# Fitting an antibody to a bacterial PIN domain nuclease

A tryptophan on a helix marks the site on this bacterial PIN domain nuclease, where aromatic and aliphatic side chains lie alongside charged and polar ones. The binder is an antibody Fv. All structures and effects on binding described here are computed, not measured.

Target: MGEVRYLLDTHTFLWWAFDSPELSKRARSLIADRGNQIFVSSASGWEICTKFRLGRLPDARLLVQDLAGWIQKAGLSELKIGLEHAQRAGLFEQPHRDPFDRMIAAQSLVEGMPVIGKDEALAAFGVRLVW

Starting design: VH: EVQLVQSGAEVKKPGASVKVSCEASGYTFTLYELNWVRQATGQGPEWMGWMFPKNSLTGYAQKFQGRVTLTGDTSISTAYMELSSLRSEDTAVYYCARVEPSIKQLIYKHLGLWGRGTLVTVSS VL: DIVMTQSPSILSASVGDRVTITCRASQTIKDRLAWYQQKPAEAPKLLIYKADKLQSGVPSRFSGSGSGTEFTLTISSLQPDDFGIYYCQQSMSTEINFGQGTKVEIK

A model of the two together, with the target as the first chain:
């Protein structure tokens, strides 16, 4: 039985938006498949804008100017942060400190969506990773 | 017709300010970053900064920080470049130009649409 | 700042010649390079972006190549309309830098 809903981790979204060779063939295929619904978390938006402001992601200049517009033009869906996501993210026992990774993991588990990403740190939360 | 229409030539004295306008037509002004580039005679273009009309975000070249102000008025689809404390070396043609972004090309900041330029002459 | 250096500064050529212009960046810019043509009293016109991608409406006799620090613009058979000044432009850094230009003139 195939999945039709997928959540991008932040790096996967950036690599796709920038047409990076870092994006795997499988990830590229899943995102391009019009039968799939591909989500970008509001937490990824927060992470991207934060890194841009701090000078750690200068390549995002055009992206951060109209993040919602670019998500829409790409045919992607925003996954908004709800209280259930926040509660799950806050209660993870794992010692991982990155709040963005915790939120992505929480949303994946709560919504039942695999994550398209290669960051094995997310797997420690019980997330199903696809790459 | 997609175009950028700039204000006319200006003659200024040292110490004055100049404000050049750039009116967009044929496309949605608020959706595209505008850049300002100047070019002195016999020299290559020199980037001055960018402005995003929808939310007035800007970034300036370090050389012009403190002297240049980029603004926009979305009600008339017009961007402005104001350069203060003019000197003779500010004599140049000033261009507005639009970045041509698309998904999967967001790291490339090539300038596909240019105004015709505005000559600013600074002389004592 | 990334210094963009073009060579030659002036290139004399005849209609029909194959013309090659080079652009060198002071540090890697990967493929984040664009080429422009400027005719007298006109604004620059975009020819090539992403080092080798032809802008819509630009004749196929124009081509670009290179990556990292070394780039070339090639005109396979020079036409009368192609005389002018050519500029490269990097967009790797926060600031955008142009080369000093290469003038292509009648031999």
């Amino acid at each position: 039985m195939g999945e039709v809903r997928y959540l991008l981790d932040t790096h996967t979204f950036l690599w796709w938006a920038f047409d990076s060779p870092e994006l795997s063939k499988r990830a590229r295929s899943l995102i391009a498949d019009r039968g799939n619904q591909i989500f970008v978390s509001s937490a990824s938006g927060w992470e991207i804008c934060t890194k841009f402001r701090l000078g750690r992601l200068p390549d995002a200049r055009l992206l951060v100017q109209d993040l919602a517009g670019w998500i829409q033009k790409a045919g992607l869906s925003e996954l908004k942060i709800g209280l259930e996501h926040a509660q799950r993210a806050g209660l993870f026992e794992q010692p991982h400190r990155d709040p963005f990774d915790r939120m992505i993991a929480a949303q994946s588990l709560v919504e039942g969506m695999p994550v398209i990403g290669k960051d094995e740190a997310l797997a420690a939360f019980g997330v199903r990773l696809v790459w | 017709e997609v175009q950028l229409v700039q204000s006319g030539a200006e003659v200024k004295k040292p110490g004055a300010s100049v404000k050049v306008s750039c009116e967009a037509s044929g496309y949605t002004f608020t959706l595209y970053e505008l850049n300002w580039v100047r070019q002195a005679t016999g020299q290559g273009p020199e980037w001055m900064g960018w402005m995003f009309p929808k939310n007035s975000l800007t970034g300036y070249a370090q050389k012009f920080q403190g002297r240049v102000t980029l603004t926009g008025d979305t009600s008339i689809s017009t961007a402005y470049m104001e350069l203060s404390s003019l000197r003779s070396e500010d004599t140049a043609v000033y261009y507005c130009a639009r970045v041509e972004p698309s998904i999967k090309q967001l790291i490339y900041k090539h300038l596909g649409l240019w105004g015709r330029g505005t000559l600013v002459t600074v002389s004592s | 700042d990334i210094v963009m250096t073009q060579s030659p500064s002036i290139l004399s050529a005849s209609v029909g010649d194959r013309v090659t212009i080079t652009c060198r960046a002071s540090q890697t810019i990967k493929d984040r390079l664009a080429w422009y043509q400027q005719k007298p009293a006109e604004a620059p016109k975009l020819l090539i972006y992403k080092a080798d991608k032809l802008q819509s409406g630009v004749p196929s006799r124009f081509s670009g190549s290179g990556s990292g620090t070394e780039f070339t613009l090639t005109i396979s058979s020079l036409q009368p309309d192609d005389f002018g000044i050519y500029y490269c432009q990097q967009s790797m850094s926060t600031e955008i830098n142009f080369g000093q230009g290469t003038k292509v003139e009648i031999k």

Antibody residues carry H: for the heavy chain or L: for the light chain, and target residues have no prefix. Numbering is sequential along each chain. Each step mutates the baseline, the best design so far, and is discarded unless it improves on it.

## The heavy-chain loops and their footholds

Step 1. H:Phe52 rests against Gln65 and Asp66, H:Pro101 lies on Trp70, and L:Thr94 makes a backbone hydrogen bond to Arg61. What does H:F52Y/H:P101L/L:T94I do?

Prediction: It is expected to reduce affinity sharply. The variant cannot be placed reliably on the target, so contacts offer no explanation.

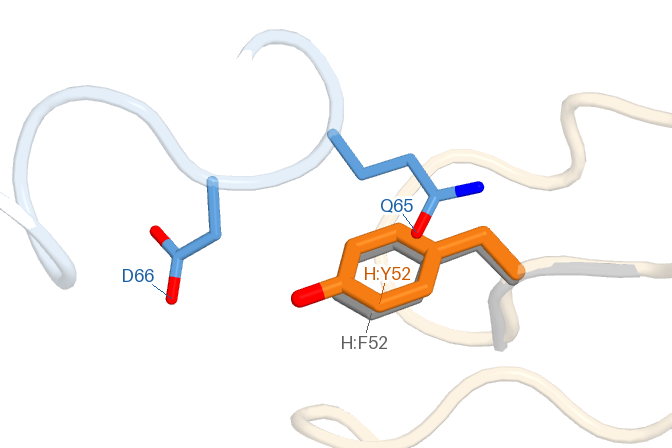
H:F52Y is overlaid on the baseline pose, with the old side chain gray, the new one orange, and target residues Gln65 and Asp66 blue. Here and below, any dashes link polar atoms that lie close in one sampled model; the description keeps to bonds found in a majority of the models.

Step 2. In CDR-H3, H:Lys104 touches Trp16 and Asp19 and shares a backbone hydrogen bond with Ala17. How does H:K104R fare?

Prediction: Arginine is predicted to improve binding and joins the baseline. It keeps Trp16 and forms a salt bridge and backbone hydrogen bond with Asp19, while H:Leu106 takes up the Ala17 backbone. Pairing its guanidinium with the carboxylate probably outweighs repulsion from nearby Arg28.

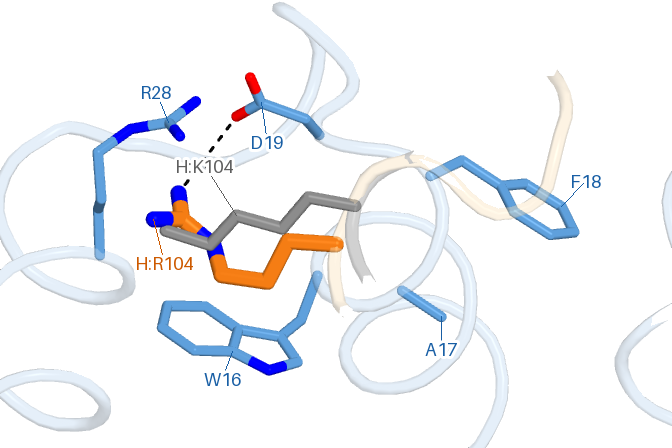
H:K104R is shown with Trp16, Ala17, Asp19 and Arg28.

Step 3. H:Tyr108 in CDR-H3 only grazes Leu62. What follows from H:Y108I?

Prediction: A large reduction in affinity is expected. Isoleucine grazes Leu62 too, so contacts do not explain this. The tyrosine may support the loop's shape.

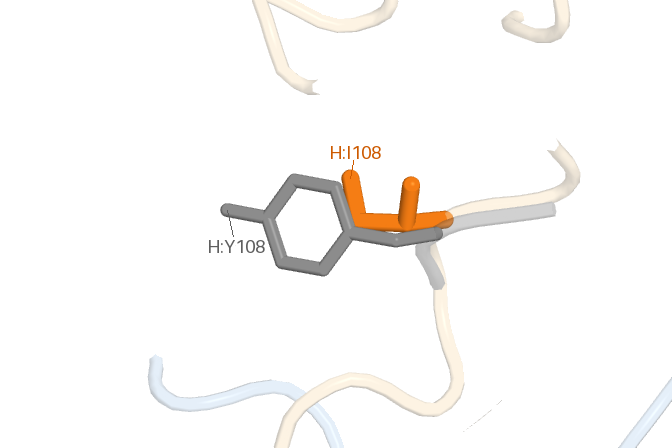
H:Y108I is shown with no target residue near enough to draw.

Step 4. H:Val99, at the base of CDR-H3, sits against Leu62. What about H:V99G?

Prediction: Glycine is predicted to impair binding severely, and no dependable pose emerges. Removing the side chain probably sacrifices hydrophobic packing and loosens the loop.

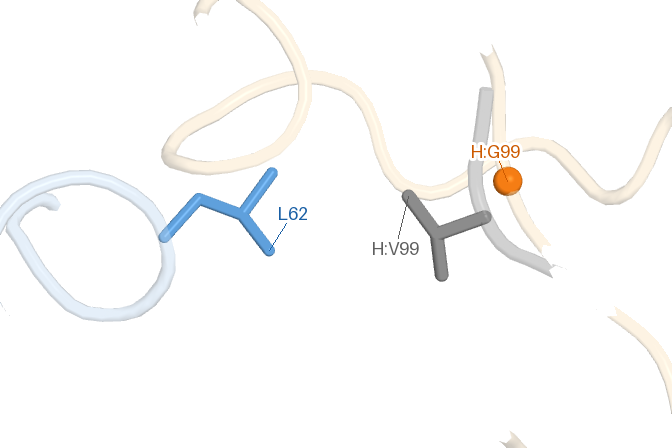
H:V99G is overlaid on the baseline pose beside Leu62.

## CDR-H3 near Trp70 and Ala17

Step 5. H:Pro101 touches Trp70, H:Ile103 meets Trp70 and Ala74, and H:Lys109 lies along Arg61 and Leu62. What does H:P101A/H:I103F/H:K109I do?

Prediction: The set is expected to enhance affinity and is carried forward. Alanine and isoleucine keep their predecessors' partners, while H:Phe103 adds Phe13, Trp16 and Ala17. Elsewhere, H:Asn35 gains a hydrogen bond to Arg61, and H:Leu106 reaches Leu62 but loses its Ala17 bond. The ring plausibly fills an aromatic pocket, and isoleucine removes a positive charge beside Arg61, though no mutation can be credited alone.

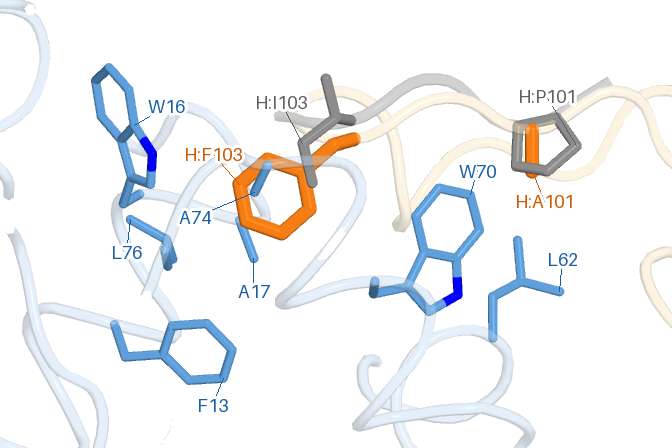
H:I103F and H:P101A are shown with Phe13, Trp16, Ala17, Trp70 and Ala74.

Step 6. H:Gln105 just brushes Ala17. Does H:Q105G matter?

Prediction: It is predicted to impair binding. Glycine still brushes Ala17, but the hydrogen bonds from H:Arg104 to the Ala17 backbone and from H:Asn35 to Arg61 disappear. Added flexibility may unsettle the loop.

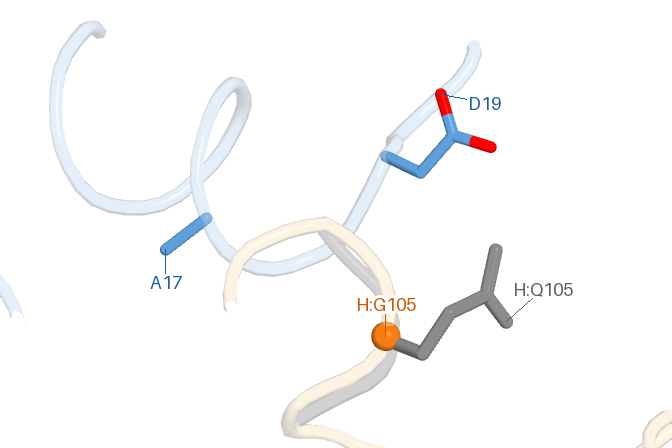
H:Q105G appears beside Ala17 and Asp19.

## The hydrophobic patch and its charged rim

Step 7. H:Glu33 forms a salt bridge with Arg61, hydrogen-bonds to Gln65 and touches Leu62. H:Phe52 meets Gln65 and Asp66, and H:Leu106 nestles among Phe18, Leu62, Leu63 and Trp70. How does H:E33D/H:F52L/H:L106W fare?

Prediction: Affinity is expected to fall steeply. There is no trustworthy pose to inspect, but aspartate may be too short for Arg61, or tryptophan too bulky for the leucine's place.

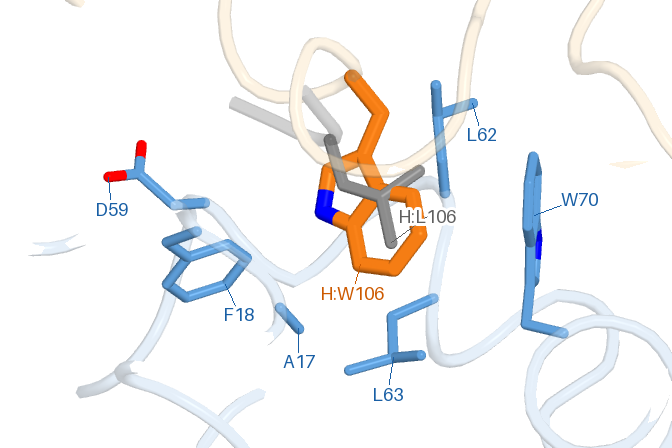
H:L106W is shown with Phe18, Leu62, Leu63 and Trp70.

Step 8. H:Lys54 pairs with Asp66, H:Arg104 pairs with Asp19, and H:Ile109 contacts Arg61 and Leu62. What follows from H:K54N/H:R104M/H:I109D?

Prediction: Together they are predicted to impair binding greatly. The pose is uncertain, although removing the aspartates' positive partners and putting a carboxylate near Leu62 could all contribute.

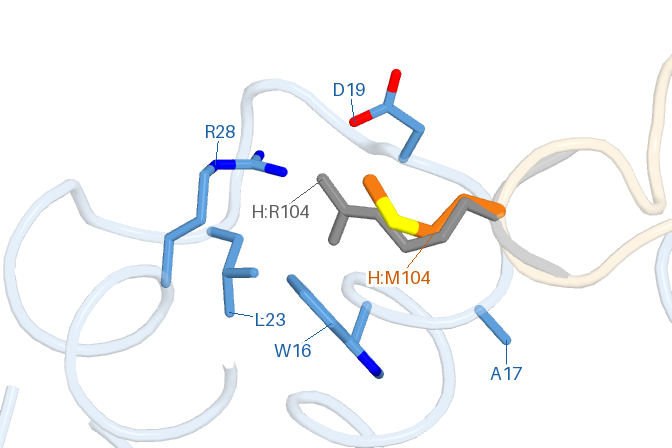
H:R104M is shown with Trp16, Asp19 and Arg28.

Step 9. H:Phe52 lies on Gln65 and Asp66, H:Ser102 skims Trp70, and H:Phe103 occupies the pocket of Phe13, Trp16, Ala17, Trp70 and Ala74. What about H:F52H/H:S102W/H:F103M?

Prediction: Much lower affinity is expected. Methionine keeps the pocket contacts, tryptophan only skims Trp70, and histidine loses Asp66. Hydrogen bonds from H:Asn35 to Arg61 and H:Arg104 to Trp16 also vanish, so the cost may be spread across the interface.

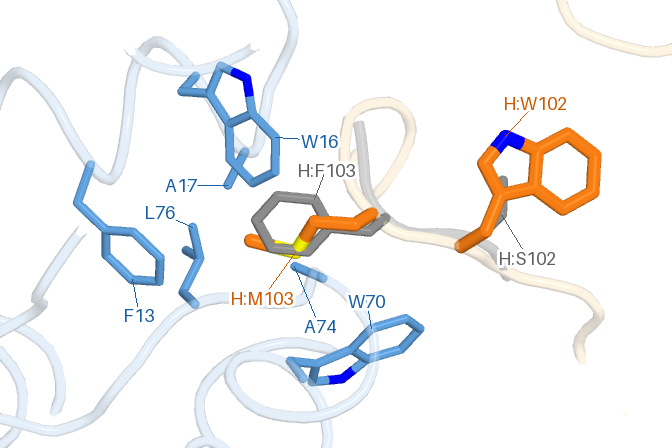
H:F103M and H:S102W appear with Phe13, Trp16, Trp70 and Ala74.

Step 10. H:Asn35 hydrogen-bonds to Arg61, H:Ala101 rests on Trp70, and H:Phe103 sits in the aromatic pocket. What does H:N35S/H:A101G/H:F103M do?

Prediction: This is predicted to impair binding strongly. Serine has no stable target contact, and glycine scarcely reaches Trp70. Methionine again keeps the ring's partners, though a flexible chain may fit them less snugly.

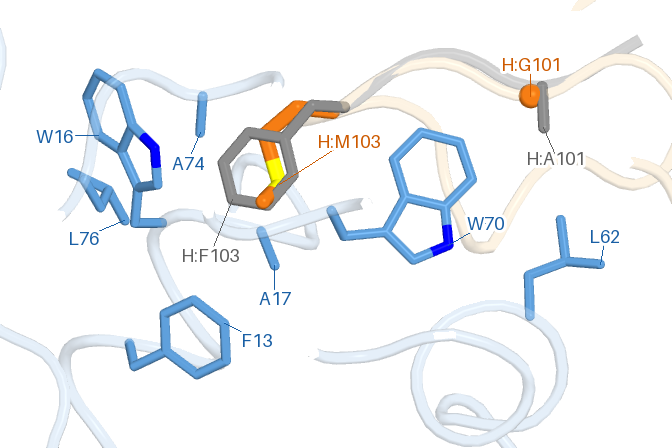
H:F103M and H:A101G appear with Phe13, Trp16, Leu62 and Trp70.

Step 11. H:Ser102 skims Trp70, H:Phe103 spans the pocket from Phe13 to Ala74, and H:Leu106 touches Phe18, Leu62, Leu63 and Trp70. How does H:S102R/H:F103L/H:L106V compare?

Prediction: It is expected to reduce affinity. Arginine hardly engages the target, leucine gains Lys73 but loses Phe13, Trp16 and Ala17, and valine trades Leu62 for Ala17. H:Arg104 also loses its Ala17 bond. A less completely filled pocket is one likely cause.

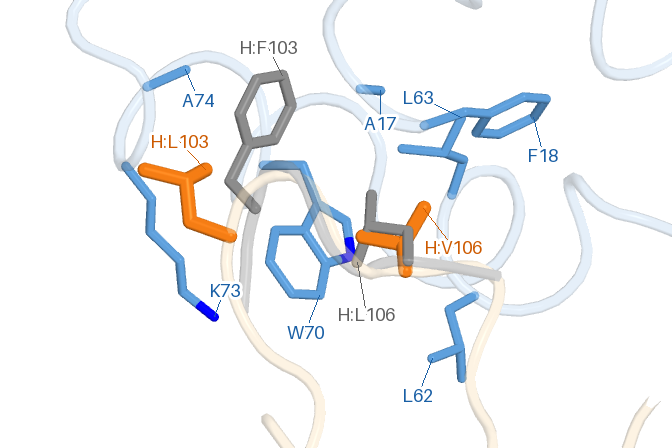
H:L106V and H:F103L are shown with Phe18, Leu63, Trp70 and Lys73.

Step 12. H:Asn35 bonds to Arg61, H:Arg104 engages Trp16, Ala17 and Asp19, and H:Leu106 covers the patch around Phe18 and Leu63. What follows from H:N35Q/H:R104F/H:L106V?

Prediction: Severely impaired binding is predicted. Valine keeps the patch, but glutamine barely reaches Arg61 and phenylalanine retains only Trp16. The lost polar bonds probably matter, even though L:Lys50 now pairs with Asp19.

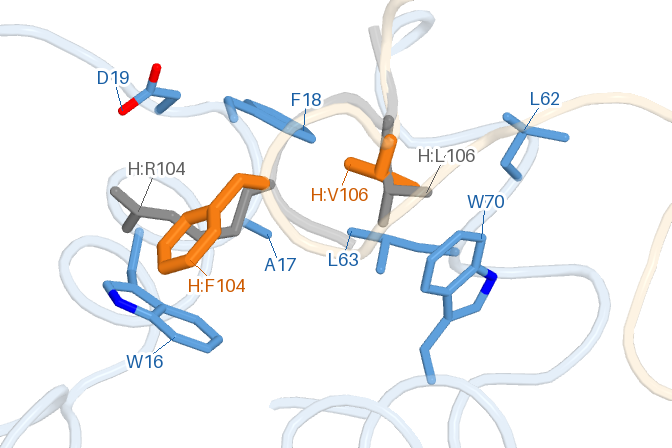
H:L106V and H:R104F are shown with Trp16, Phe18, Asp19 and Trp70.

## The stretch from Asp59 to Asp66

Step 13. H:Trp50 lies against Arg61 and Gln65, H:Leu106 covers its hydrophobic patch, and L:Arg32 pairs with Asp59. What does H:W50F/H:L106V/L:R32K do?

Prediction: The combination is expected to reduce affinity greatly. Valine and lysine preserve the earlier contacts, but phenylalanine loses Gln65 and H:Ala101 leaves Trp70. Smaller side chains may loosen the overall fit.

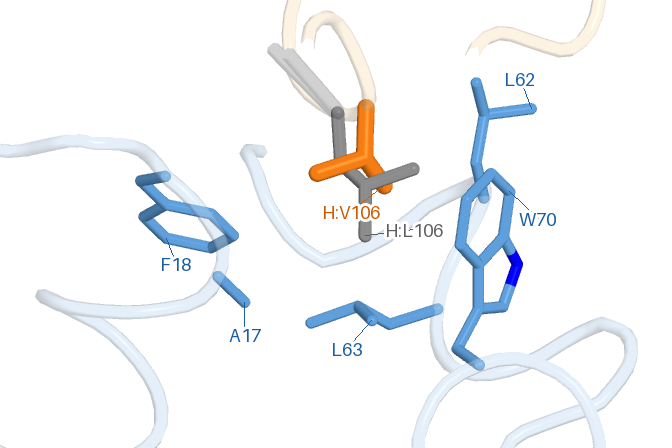
H:L106V appears among Phe18, Leu62, Leu63 and Trp70.

Step 14. H:Phe52 touches Gln65 and Asp66, while H:Pro53 and L:Ser93 make no lasting target contact. How does H:F52H/H:P53L/L:S93G fare?

Prediction: It is predicted to improve binding and becomes the baseline. Histidine hydrogen-bonds to the Arg61 backbone and contacts Arg61, Val64 and Gln65, while the other new residues still lack steady contacts. Gln65 now bonds to the backbones of H:Leu31 and H:Glu33, and H:Trp50 shifts from Gln65 to the target's Phe52. A polar ring may suit this edge, but histidine made no such bond in step 9, so its effect probably depends on the accompanying mutations.

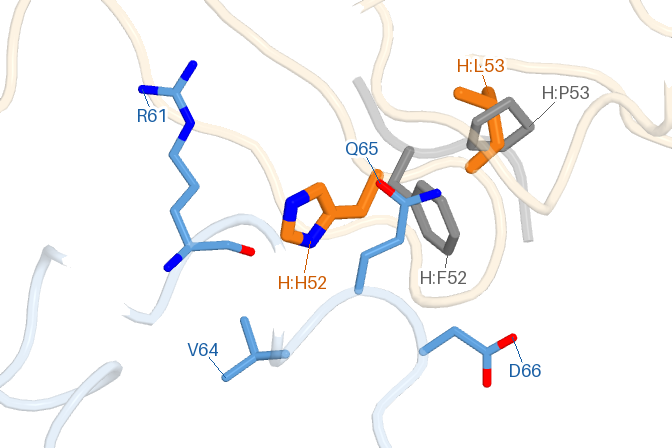
H:F52H and H:P53L are shown with Arg61, Val64, Gln65 and Asp66.

Step 15. H:Thr30 grazes Gln65, H:Asn35 bonds to Arg61, and H:Ile109 meets Arg61 and Leu62. What about H:T30Y/H:N35M/H:I109H?

Prediction: Reduced affinity is expected. Tyrosine gains a backbone hydrogen bond to Gln65 and histidine keeps the isoleucine's partners, but methionine drops the Arg61 bond and H:His52 loses Val64. These losses may outweigh the gain.

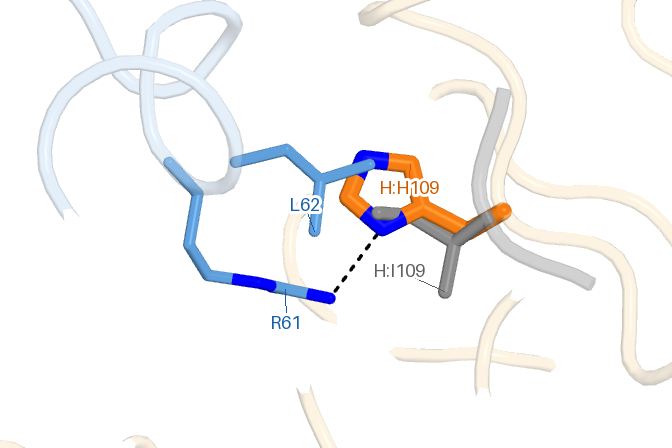
H:I109H appears beside Arg61 and Leu62.

## The CDR-H3 tip near Trp16 and Asp19

Step 16. H:Ala101 touches Trp70, H:Phe103 fills the aromatic pocket, and H:Arg104 holds Trp16, Ala17 and Asp19. What follows from H:A101P/H:F103V/H:R104T?

Prediction: These mutations are predicted to impair binding sharply. Proline keeps Trp70, but valine misses Phe13 and Ala17, and threonine bonds to the Asp19 backbone without a salt bridge. Both packing and charge pairing probably suffer.

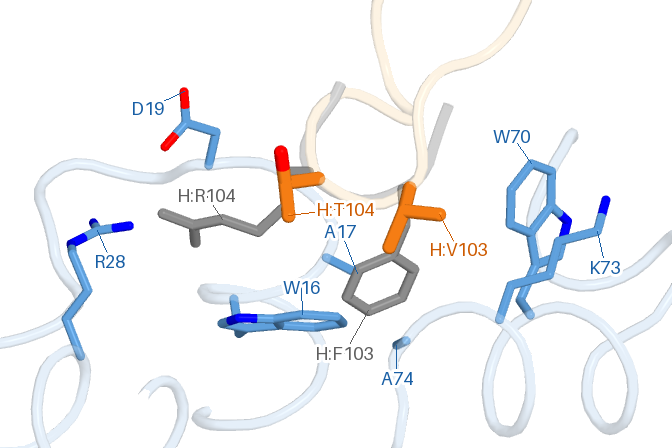
H:F103V and H:R104T are shown with Trp16, Asp19, Trp70 and Ala74.

Step 17. H:Arg104 pairs with Asp19 and bonds to the Trp16 and Ala17 backbones, close to the like-charged Arg28. What does H:R104V do alone?

Prediction: Valine is expected to reduce affinity greatly. It only brushes the stretch from Trp16 to Asp19, and bonds around Gln65 rearrange. Arginine's reach and charge appear to be worth more than relief from Arg28.

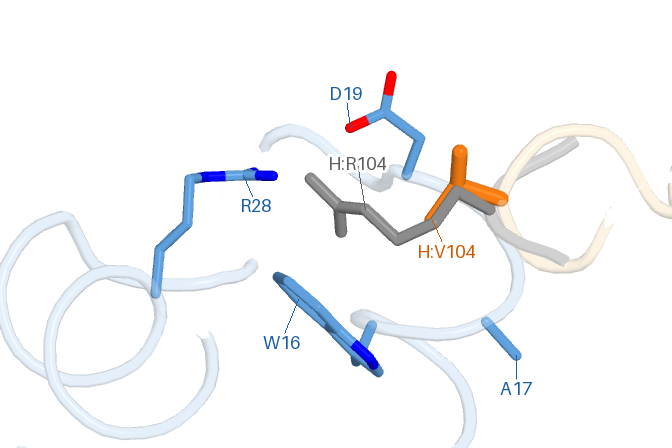
H:R104V is shown with Trp16, Ala17, Asp19 and Arg28.

## The whole interface

The best design comes from step 14 and carries H:F52H/H:P53L/H:P101A/H:I103F/H:K104R/H:K109I/L:S93G. It is predicted to bind far better than the starting design, and its interface is modelled with confidence.

Final design: VH: EVQLVQSGAEVKKPGASVKVSCEASGYTFTLYELNWVRQATGQGPEWMGWMHLKNSLTGYAQKFQGRVTLTGDTSISTAYMELSSLRSEDTAVYYCARVEASFRQLIYIHLGLWGRGTLVTVSS VL: DIVMTQSPSILSASVGDRVTITCRASQTIKDRLAWYQQKPAEAPKLLIYKADKLQSGVPSRFSGSGSGTEFTLTISSLQPDDFGIYYCQQSMGTEINFGQGTKVEIK

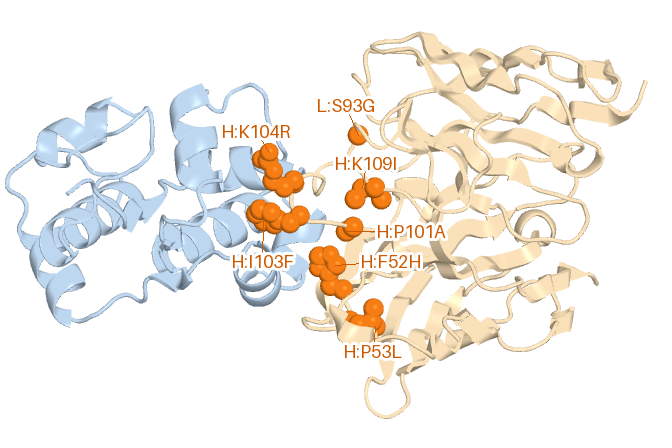
The final complex shows the target in pale blue and the binder in pale orange, with side chains that differ from the start as orange spheres.

The predictions favor a CDR-H3 that combines hydrophobic packing with a long, positive side chain at Asp19. Single mutations support H:Arg104 there, H:Val99 against Leu62, and keeping H:Gln105 and H:Tyr108 despite their sparse contacts. Evidence from combined mutations is less direct, but points to aromatic H:Phe103 in the pocket of Phe13, Trp16 and Trp70, small H:Ala101 on Trp70, and aliphatic H:Leu106 and H:Ile109 nearby.

At the polar rim, the favored design meets Arg61 with acidic H:Glu33, the amide of H:Asn35 and the rings of H:Trp50 and H:His52, the last introduced with H:Leu53 and L:Gly93. Positive H:Lys54 and L:Arg32 pair with Asp66 and Asp59. The predictions argue against glycine at the CDR-H3 positions tested, uncharged replacements for H:Arg104, and nonaromatic replacements for H:Phe103.